# Mutating a nanobody against an ester cyclase

Target, an ester cyclase: MAEDAKGLARRWFEEVWNKKREEAISEMFAEGREARGLPEPDSVIRGPEEFKKFYRVMVQTFPDLHVDLDDLIEEGDRVAVRWTATMTHLGDGLGYAPTKKALTLVGASFLRCEDGKIVEGVNFMDFTRLIGELKK

Starting nanobody: EVQLVESGGGVVQPGGSLRLSCAASGSAVSSYTNAWYRQAPGKQRELVALITIDGDTYSADSVKGRFTISRVNAKDTVYLQMNSLRPEDTALYYCYMLFVGDDEVAAYWGQGTLVTVSS

A model of the two together, with the target as the first chain:
């Protein structure tokens, strides 16, 4: 098997969030599919172009955003990833003047993969706590 | 085409200093957030220092007080001044430039310059 769900998940975080290759979003997130819970529990992102809009806000706000994968559990075409994102508040893309604070966000992503692409994602993170730190 | 070329790496004794340079071609450094990252053998790449478009700077806690990022727009060059070097600073150092526009993100990475801190 050329790439399993764990492999795709590792490549997604590394290419998109760590190397900041925006074009990788279209390469690895399937058209017409949904990513839920990103960043808020009720948020729904439909397709790569909507994902890119969210992505640009995050990268502008946190130019050094980096995601470490703490645990990956794979079952068939599904993978659960527990991750830690580290970042510095250096942009105003989320609506708050930069504070220069070093920040950490812990979360989990549940992904389903088909034909080398992510076709479904459900995400959990304490985004409210993160936003609370930007206000201080 | 944007290209980044690092220079200034080398072997230095503990307590010594080096200055790394990153020369950009194909675009002006003033249009980007600029940074230095490093990667030691067997470790993940980590941010060392960053300077925003507005000139605000940040340094990682592990190098705070010892390393300083700066930028000379007229030369399209970003610098990392490294003082009080320690063996744990041994790594491959990468120049990084980030553009975030309304409809794109573009990141560029240099090939790296090796810094070895050893007696």
């Amino acid at each position: 098997m050329a790439e399993d769900a764990k492999g795709l998940a590792r490549r997604w975080f590394e290419e998109v969030w760590n190397k900041k290759r925006e074009e990788a979003i279209s390469e690895m997130f399937a058209e017409g599919r949904e990513a839920r819970g990103l960043p808020e529990p009720d948020s729904v992102i439909r397709g790569p172009e909507e994902f890119k809009k969210f992505y640009r806000v995050m990268v502008q706000t946190f130019p050094d955003l980096h995601v470490d994968l703490d645990d990956l559990i794979e079952e068939g075409d599904r993978v659960a990833v527990r991750w830690t994102a580290t970042m510095t508040h250096l942009g105003d893309g989320l609506g708050y003047a930069p504070t220069k604070k070093a920040l950490t966000l812990v979360g989990a992503s549940f992904l389903r993969c088909e034909d080398g692409k992510i076709v479904e994602g459900v995400n959990f993170m304490d985004f409210t706590r993160l936003i609370g730190e930007l206000k201080k | 085409e944007v290209q980044l070329v690092e220079s200034g790496g080398g072997v230095v004794q503990p307590g010594g200093s080096l200055r790394l340079s990153c020369a950009a071609s194909g675009s002006a450094v003033s249009s980007y957030t600029n940074a230095w990252y490093r990667q030691a053998p067997g470790k993940q790449r980590e941010l060392v220092a960053l300077i925003t478009i507005d000139g605000d700077t940040y340094s990682a806690d592990s190098v705070k007080g010892r390393f300083t990022i700066s930028r000379v727009n007229a030369k399209d060059t970003v610098y990392l001044q490294m003082n009080s070097l320690r063996p744990e600073d041994t790594a491959l150092y990468y120049c990084y430039m980030l553009f975030v526009g309304d409809d794109e993100v573009a990141a560029y990475w240099g090939q790296g310059t090796l810094v070895t801190v050893s007696s």

Numbering runs sequentially along each chain, without an antibody numbering scheme, and every mutation is in the binder. The structures and the changes in binding all come from computation, with no experiment to confirm them.

The binder's CDR3 lies across helical target residues K19, E22, Y55, R56, V59 and Q60, and loop residues K20 and P63. Its CDR2 meets the target's L90, in a loop, and T88 and K100, in strands. From the framework, L47 and W109 reach the target's D64 and K19. This design is our first lead.

## Step 1: G to L at position 101, D to V at position 103

Do these CDR3 mutations damage binding?

Prediction: They do; binding suffers badly.

In the current lead, G101 grazes the target's R56, and the backbone of D103 hydrogen-bonds to it. The variant cannot be placed reliably on the target. Losing a flexible glycine or adding a branched valine might distort the loop, but we cannot separate the two.

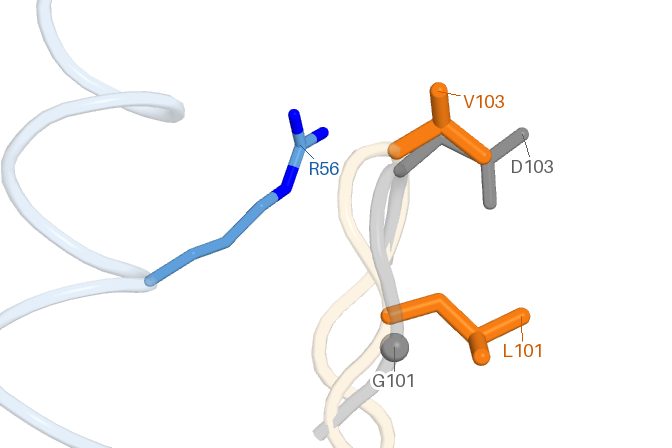
Positions 101 (G to L) and 103 (D to V) beside target R56, with old side chains gray, new ones orange and the target's residues blue. In every panel, a dashed line is a polar contact in that particular model; the description keeps to bonds found in a majority of the models.

## Step 2: Y to A at position 58

Is the A58 variant a stronger binder than the current lead?

Prediction: Yes, stronger.

In CDR2, Y58 rests against the target's T88, whereas alanine only brushes T88 and L90. Meanwhile the binder's L98 gains contact with target K20. Removing the ring may let the whole binder settle more comfortably. A58 is carried forward.

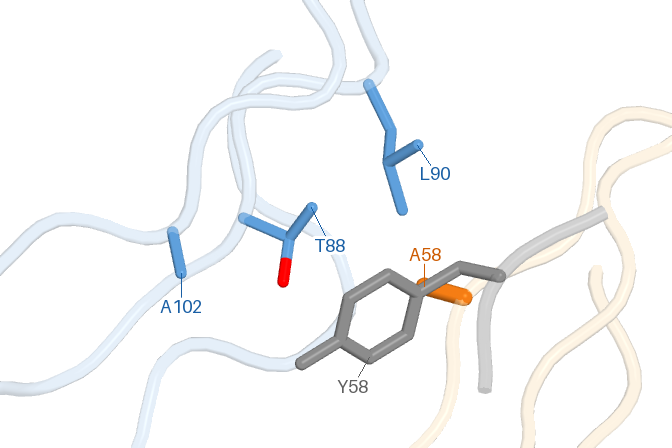
Y to A at position 58, with target T88, L90 and A102.

## Step 3: T to Y at position 52, L to I at position 98

Does this pair make a better, worse or equivalent binder?

Prediction: A much worse binder.

In CDR2, the new tyrosine trades threonine's contact with target L90 for one with K100. In CDR3, L98 touches target K20, V59 and P63, but isoleucine keeps only P63. The binder's Y37 and A58 gain contacts with target D64 and K100 respectively, while its D56 loses a salt bridge to K100 and its W109 leaves K19. The interface seems to shift, and either mutation could be responsible.

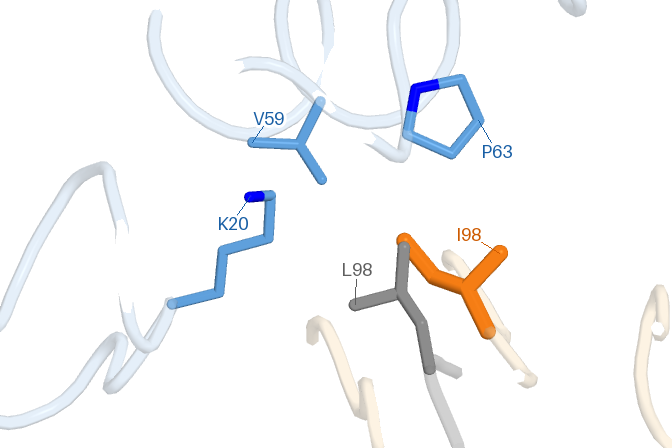
L to I at position 98, with target K20, V59 and P63.

## Step 4: A to G at position 58, V to H at position 105

Relative to the current lead, is this variant a tighter or a looser binder?

Prediction: Far looser.

A58 makes only glancing contact, but V105 in CDR3 nestles among target E22, Y55, R56 and V59, its backbone hydrogen-bonded to E22. No dependable binding arrangement emerges for the variant. Histidine may be too bulky and polar there, though glycine could also loosen CDR2.

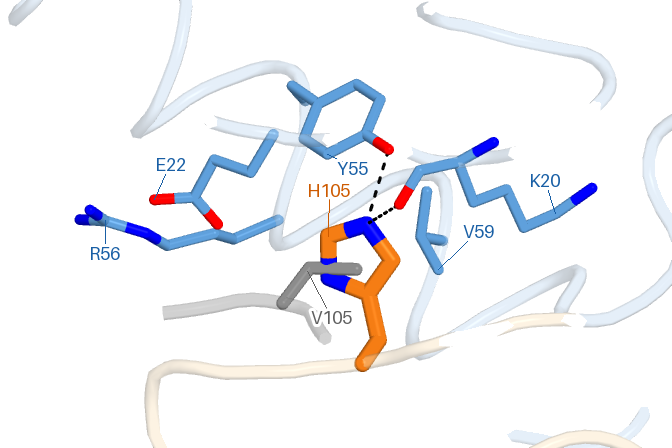
V to H at position 105, with target K20, E22, Y55, R56 and V59.

## Step 5: E to W at position 104

Does tryptophan at this CDR3 position damage binding?

Prediction: It does, severely.

Both side chains merely skim the target's E22 and R56, and the binder's neighbouring V105 loses contact with target V59. The large ring finds no surface to bury itself against, but the contacts do not explain so large a drop.

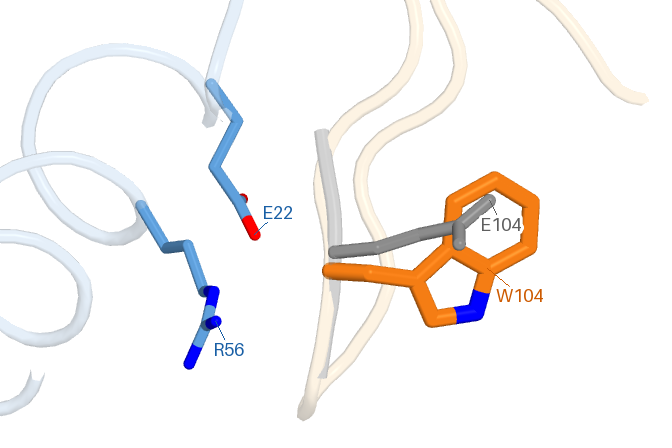
E to W at position 104, with target E22 and R56.

## Step 6: D to P at position 102

Does the P102 variant bind more strongly than the current lead?

Prediction: No, it is about equivalent.

Either residue makes only marginal contact with the target's R56. This point in CDR3 apparently tolerates both a lost charge and a stiffer backbone. The current lead keeps D102.

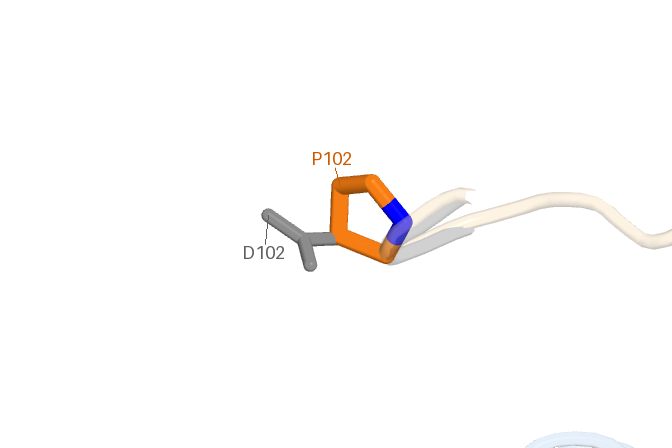
D to P at position 102, with no target residue near enough to draw.

## Step 7: D to K at position 56

Is the K56 variant a better binder, a worse one, or equivalent?

Prediction: A worse binder.

The binder's D56, in CDR2, lies against target K100 and forms a salt bridge with it. Lysine holds no lasting contact with the target, plausibly because the two positive charges repel.

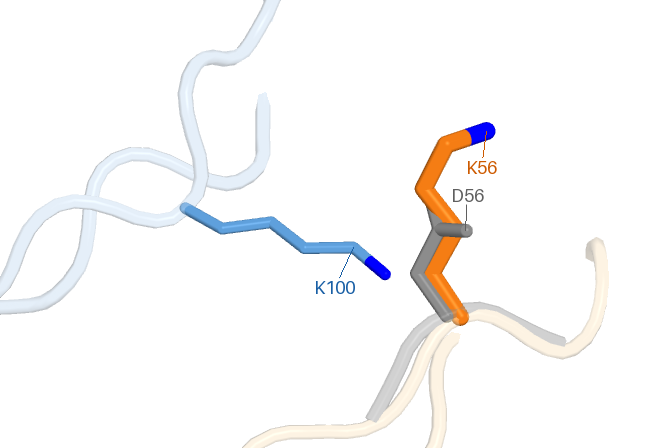
D to K at position 56, with target K100.

## Step 8: A to Q at position 58

Does Q58 make binding tighter or looser than in the current lead?

Prediction: Looser.

Alanine lightly touches target T88 and L90; glutamine touches L90 and K100 just as lightly. The binder's T52 also loses its hold on L90. The longer side chain may nudge CDR2 away while adding nothing firm of its own.

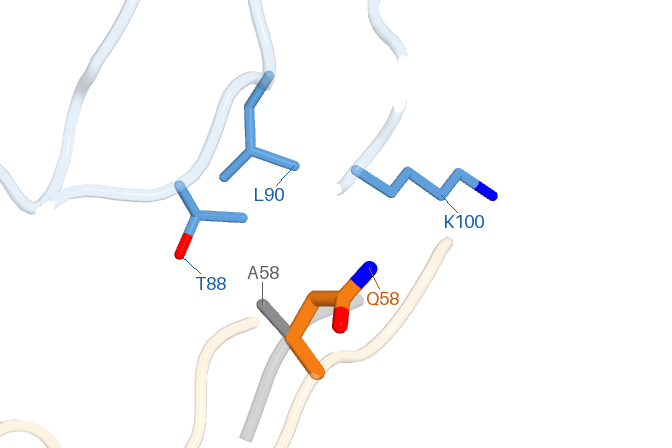
A to Q at position 58, with target T88, L90 and K100.

## Step 9: D to N at position 56

Does asparagine here harm binding to the target?

Prediction: It doesn't; binding is roughly stable.

Asparagine stays against target K100 and replaces the salt bridge with a hydrogen bond, while the binder's W109 loses contact with target K19. The negative charge therefore looks dispensable. The current lead is unchanged.

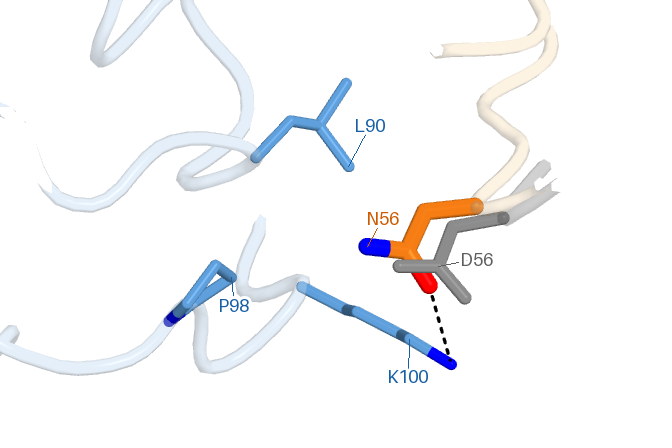
D to N at position 56, with target L90, P98 and K100.

## Step 10: D to E at position 103, A to N at position 107

Is this CDR3 variant a stronger binder than the current lead?

Prediction: Yes, stronger.

E103 keeps the hydrogen bond from its backbone to target R56. Where A107 simply leans on target K20, asparagine hydrogen-bonds to the backbone of K19 and K20. The binder's D102 adds a backbone bond to R56 and its A58 settles against T88, although V105 and W109 let go of target V59 and K19.

An amide suits exposed backbone, so N107 is a tempting explanation, but neither mutation is tested alone. Both are carried forward.

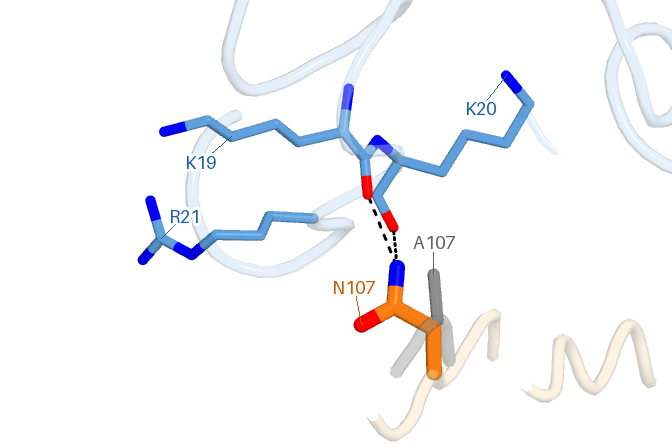
A to N at position 107, with target K19, K20 and R21.

## Step 11: G to E at position 101

Is binding with E101 better, worse or equivalent?

Prediction: Much worse.

Like glycine, glutamate hardly reaches the target's R56, so the opposite charges never pair. The binder's A58, L98 and V100 lose contact with target T88, K20 and V59 respectively. Such scattered losses suggest that glycine permits a CDR3 shape the interface depends on, which would also fit step 1.

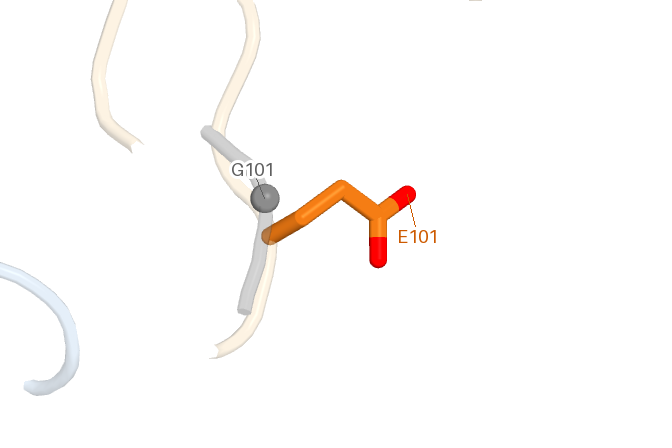
G to E at position 101, with no target residue in drawing range.

## Step 12: T to S at position 57, N to H at position 107

Compared with the current lead, does this variant bind more tightly or more loosely?

Prediction: Much more loosely.

In CDR2, serine gives up threonine's faint contact with target L90. Histidine keeps the hydrogen bond to the target's backbone at K19 but not at K20, and the binder's L98 loses target V59. The ring may fit this backbone less well than an amide, though serine's share of the loss is unknown.

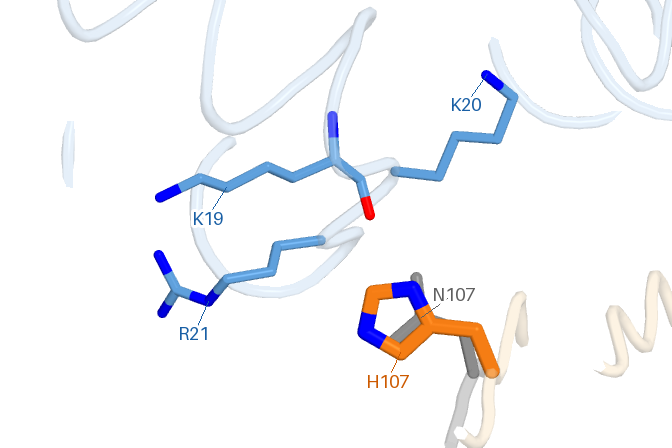
N to H at position 107, with target K19, K20 and R21.

## Step 13: T to V at position 33, V to Y at position 100

Do these mutations damage binding?

Prediction: They do; binding falls sharply.

T33, in CDR1, just grazes target P63, while the binder's V100, in CDR3, sits against target V59 and Q60. With both changed, the binder's placement becomes uncertain. Tyrosine may crowd the helix, but an effect of V33 cannot be excluded.

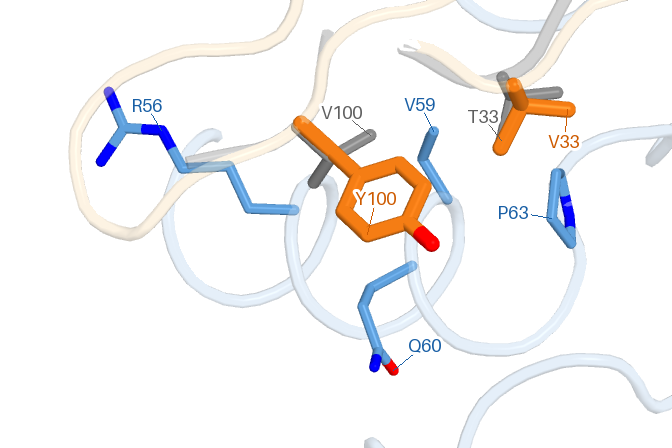
Positions 33 (T to V) and 100 (V to Y), with target R56, V59, Q60 and P63.

## Step 14: V to I at position 105

Is the I105 variant a stronger binder than the current lead?

Prediction: No, weaker.

Isoleucine preserves valine's backbone bond to target E22 and its packing with E22, Y55 and R56, and it also reaches V59. The contacts alone do not account for the result. Perhaps the space is already full with valine, which would fit step 4 too.

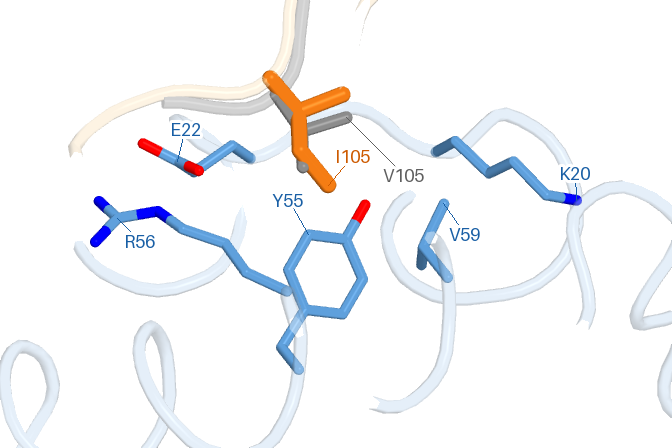
V to I at position 105, with target K20, E22, Y55, R56 and V59.

## Step 15: L to G at position 98

Does G98 give a better, worse or equivalent binder?

Prediction: A far worse binder.

The binder's L98 spans target K20, V59 and P63. With glycine, no convincing complex is found. Removing the side chain probably empties a central hydrophobic contact and may also slacken CDR3.

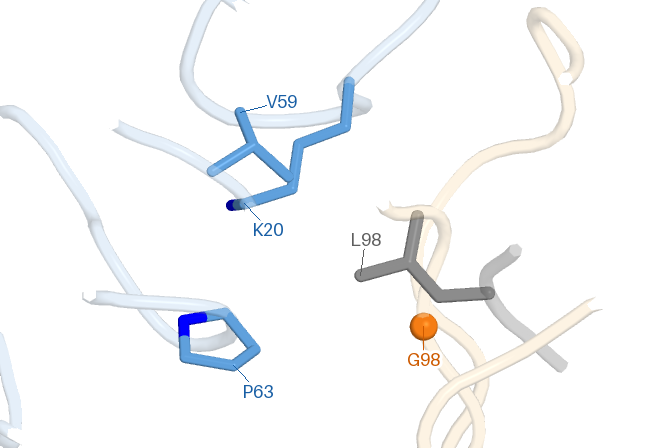
L to G at position 98, with target K20, V59 and P63.

## Step 16: A to H at position 58

Is the H58 variant tighter or looser than the current lead?

Prediction: Looser.

Histidine keeps alanine's contact with target T88 and adds L90. Even so, it joins tyrosine and glutamine in trailing alanine, which suggests that bulk here costs more than the extra contact repays.

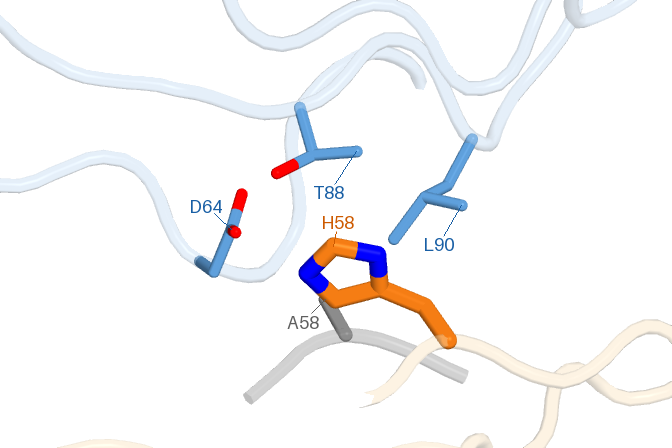
A to H at position 58, with target D64, T88 and L90.

## Step 17: Y to F at position 96

Does removing this hydroxyl at the base of CDR3 damage binding?

Prediction: It does; binding suffers.

In the current lead, Y96 only skirts target K19 and K20, while phenylalanine presses against K20. That does not explain the loss. The hydroxyl bonds to the backbone of target P63 in the starting design, but that bond is absent by this step.

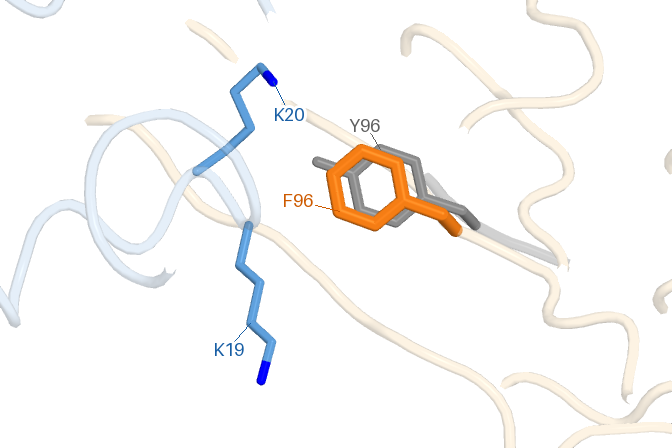
Y to F at position 96, with target K19 and K20.

## Step 18: D to L at position 56

Is the L56 variant a stronger binder than the current lead?

Prediction: Yes, stronger.

Leucine gives up the salt bridge to target K100 but stays against that residue, and it also reaches target L90 and P98. Together with lysine's hydrocarbon stem, these offer a nonpolar patch. Covering it seems worth more than an exposed charge pair, consistent with the negative charge being dispensable in step 9. L56 is kept.

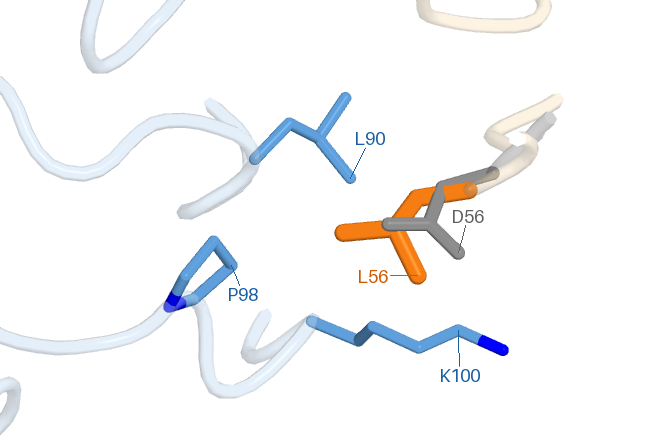
D to L at position 56, with target L90, P98 and K100.

## The final design

The best design overall carries D to L at position 56, Y to A at position 58, D to E at position 103 and A to N at position 107. It is predicted to bind far better than the start, and its interface is modelled with confidence.

Final nanobody: EVQLVESGGGVVQPGGSLRLSCAASGSAVSSYTNAWYRQAPGKQRELVALITIDGLTASADSVKGRFTISRVNAKDTVYLQMNSLRPEDTALYYCYMLFVGDEEVANYWGQGTLVTVSS

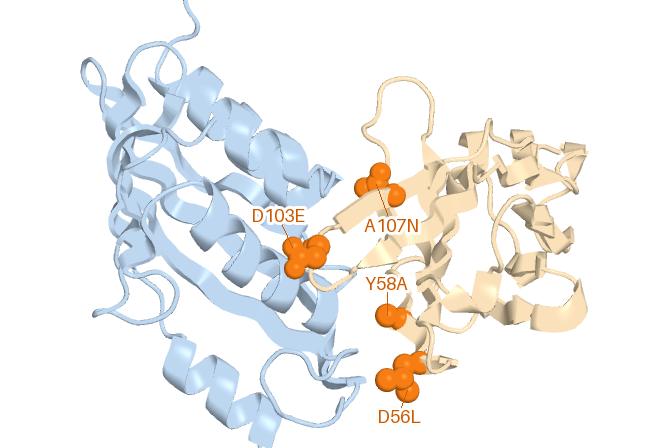
The final complex, with the target pale blue, the binder pale orange and side chains that differ from the start as orange spheres.

## What this target wants from a binder

In CDR2, the predictions favor a hydrophobic residue at position 56, covering the target's L90, P98 and K100, and a small alanine at position 58 beside target T88. The binder's L47, L50 and T52 complete this side, against target P63, D64 and L90.

In CDR3, they favor leucine at position 98 over target K20, V59 and P63, and compact valines at positions 100 and 105 against the helical surface. The binder's backbone at positions 102, 103 and 105 supplies hydrogen bonds to target R56 and E22. N107 bonds to the target's backbone at K19 and K20, although its predicted benefit is seen only together with E103.

The predictions argue against lysine at binder position 56, bulk at 58 or 105, tryptophan at 104, phenylalanine at 96, and replacing G101 or L98. Added contact alone is a poor guide: here the modelled binding often weakens even as a side chain touches more of the target.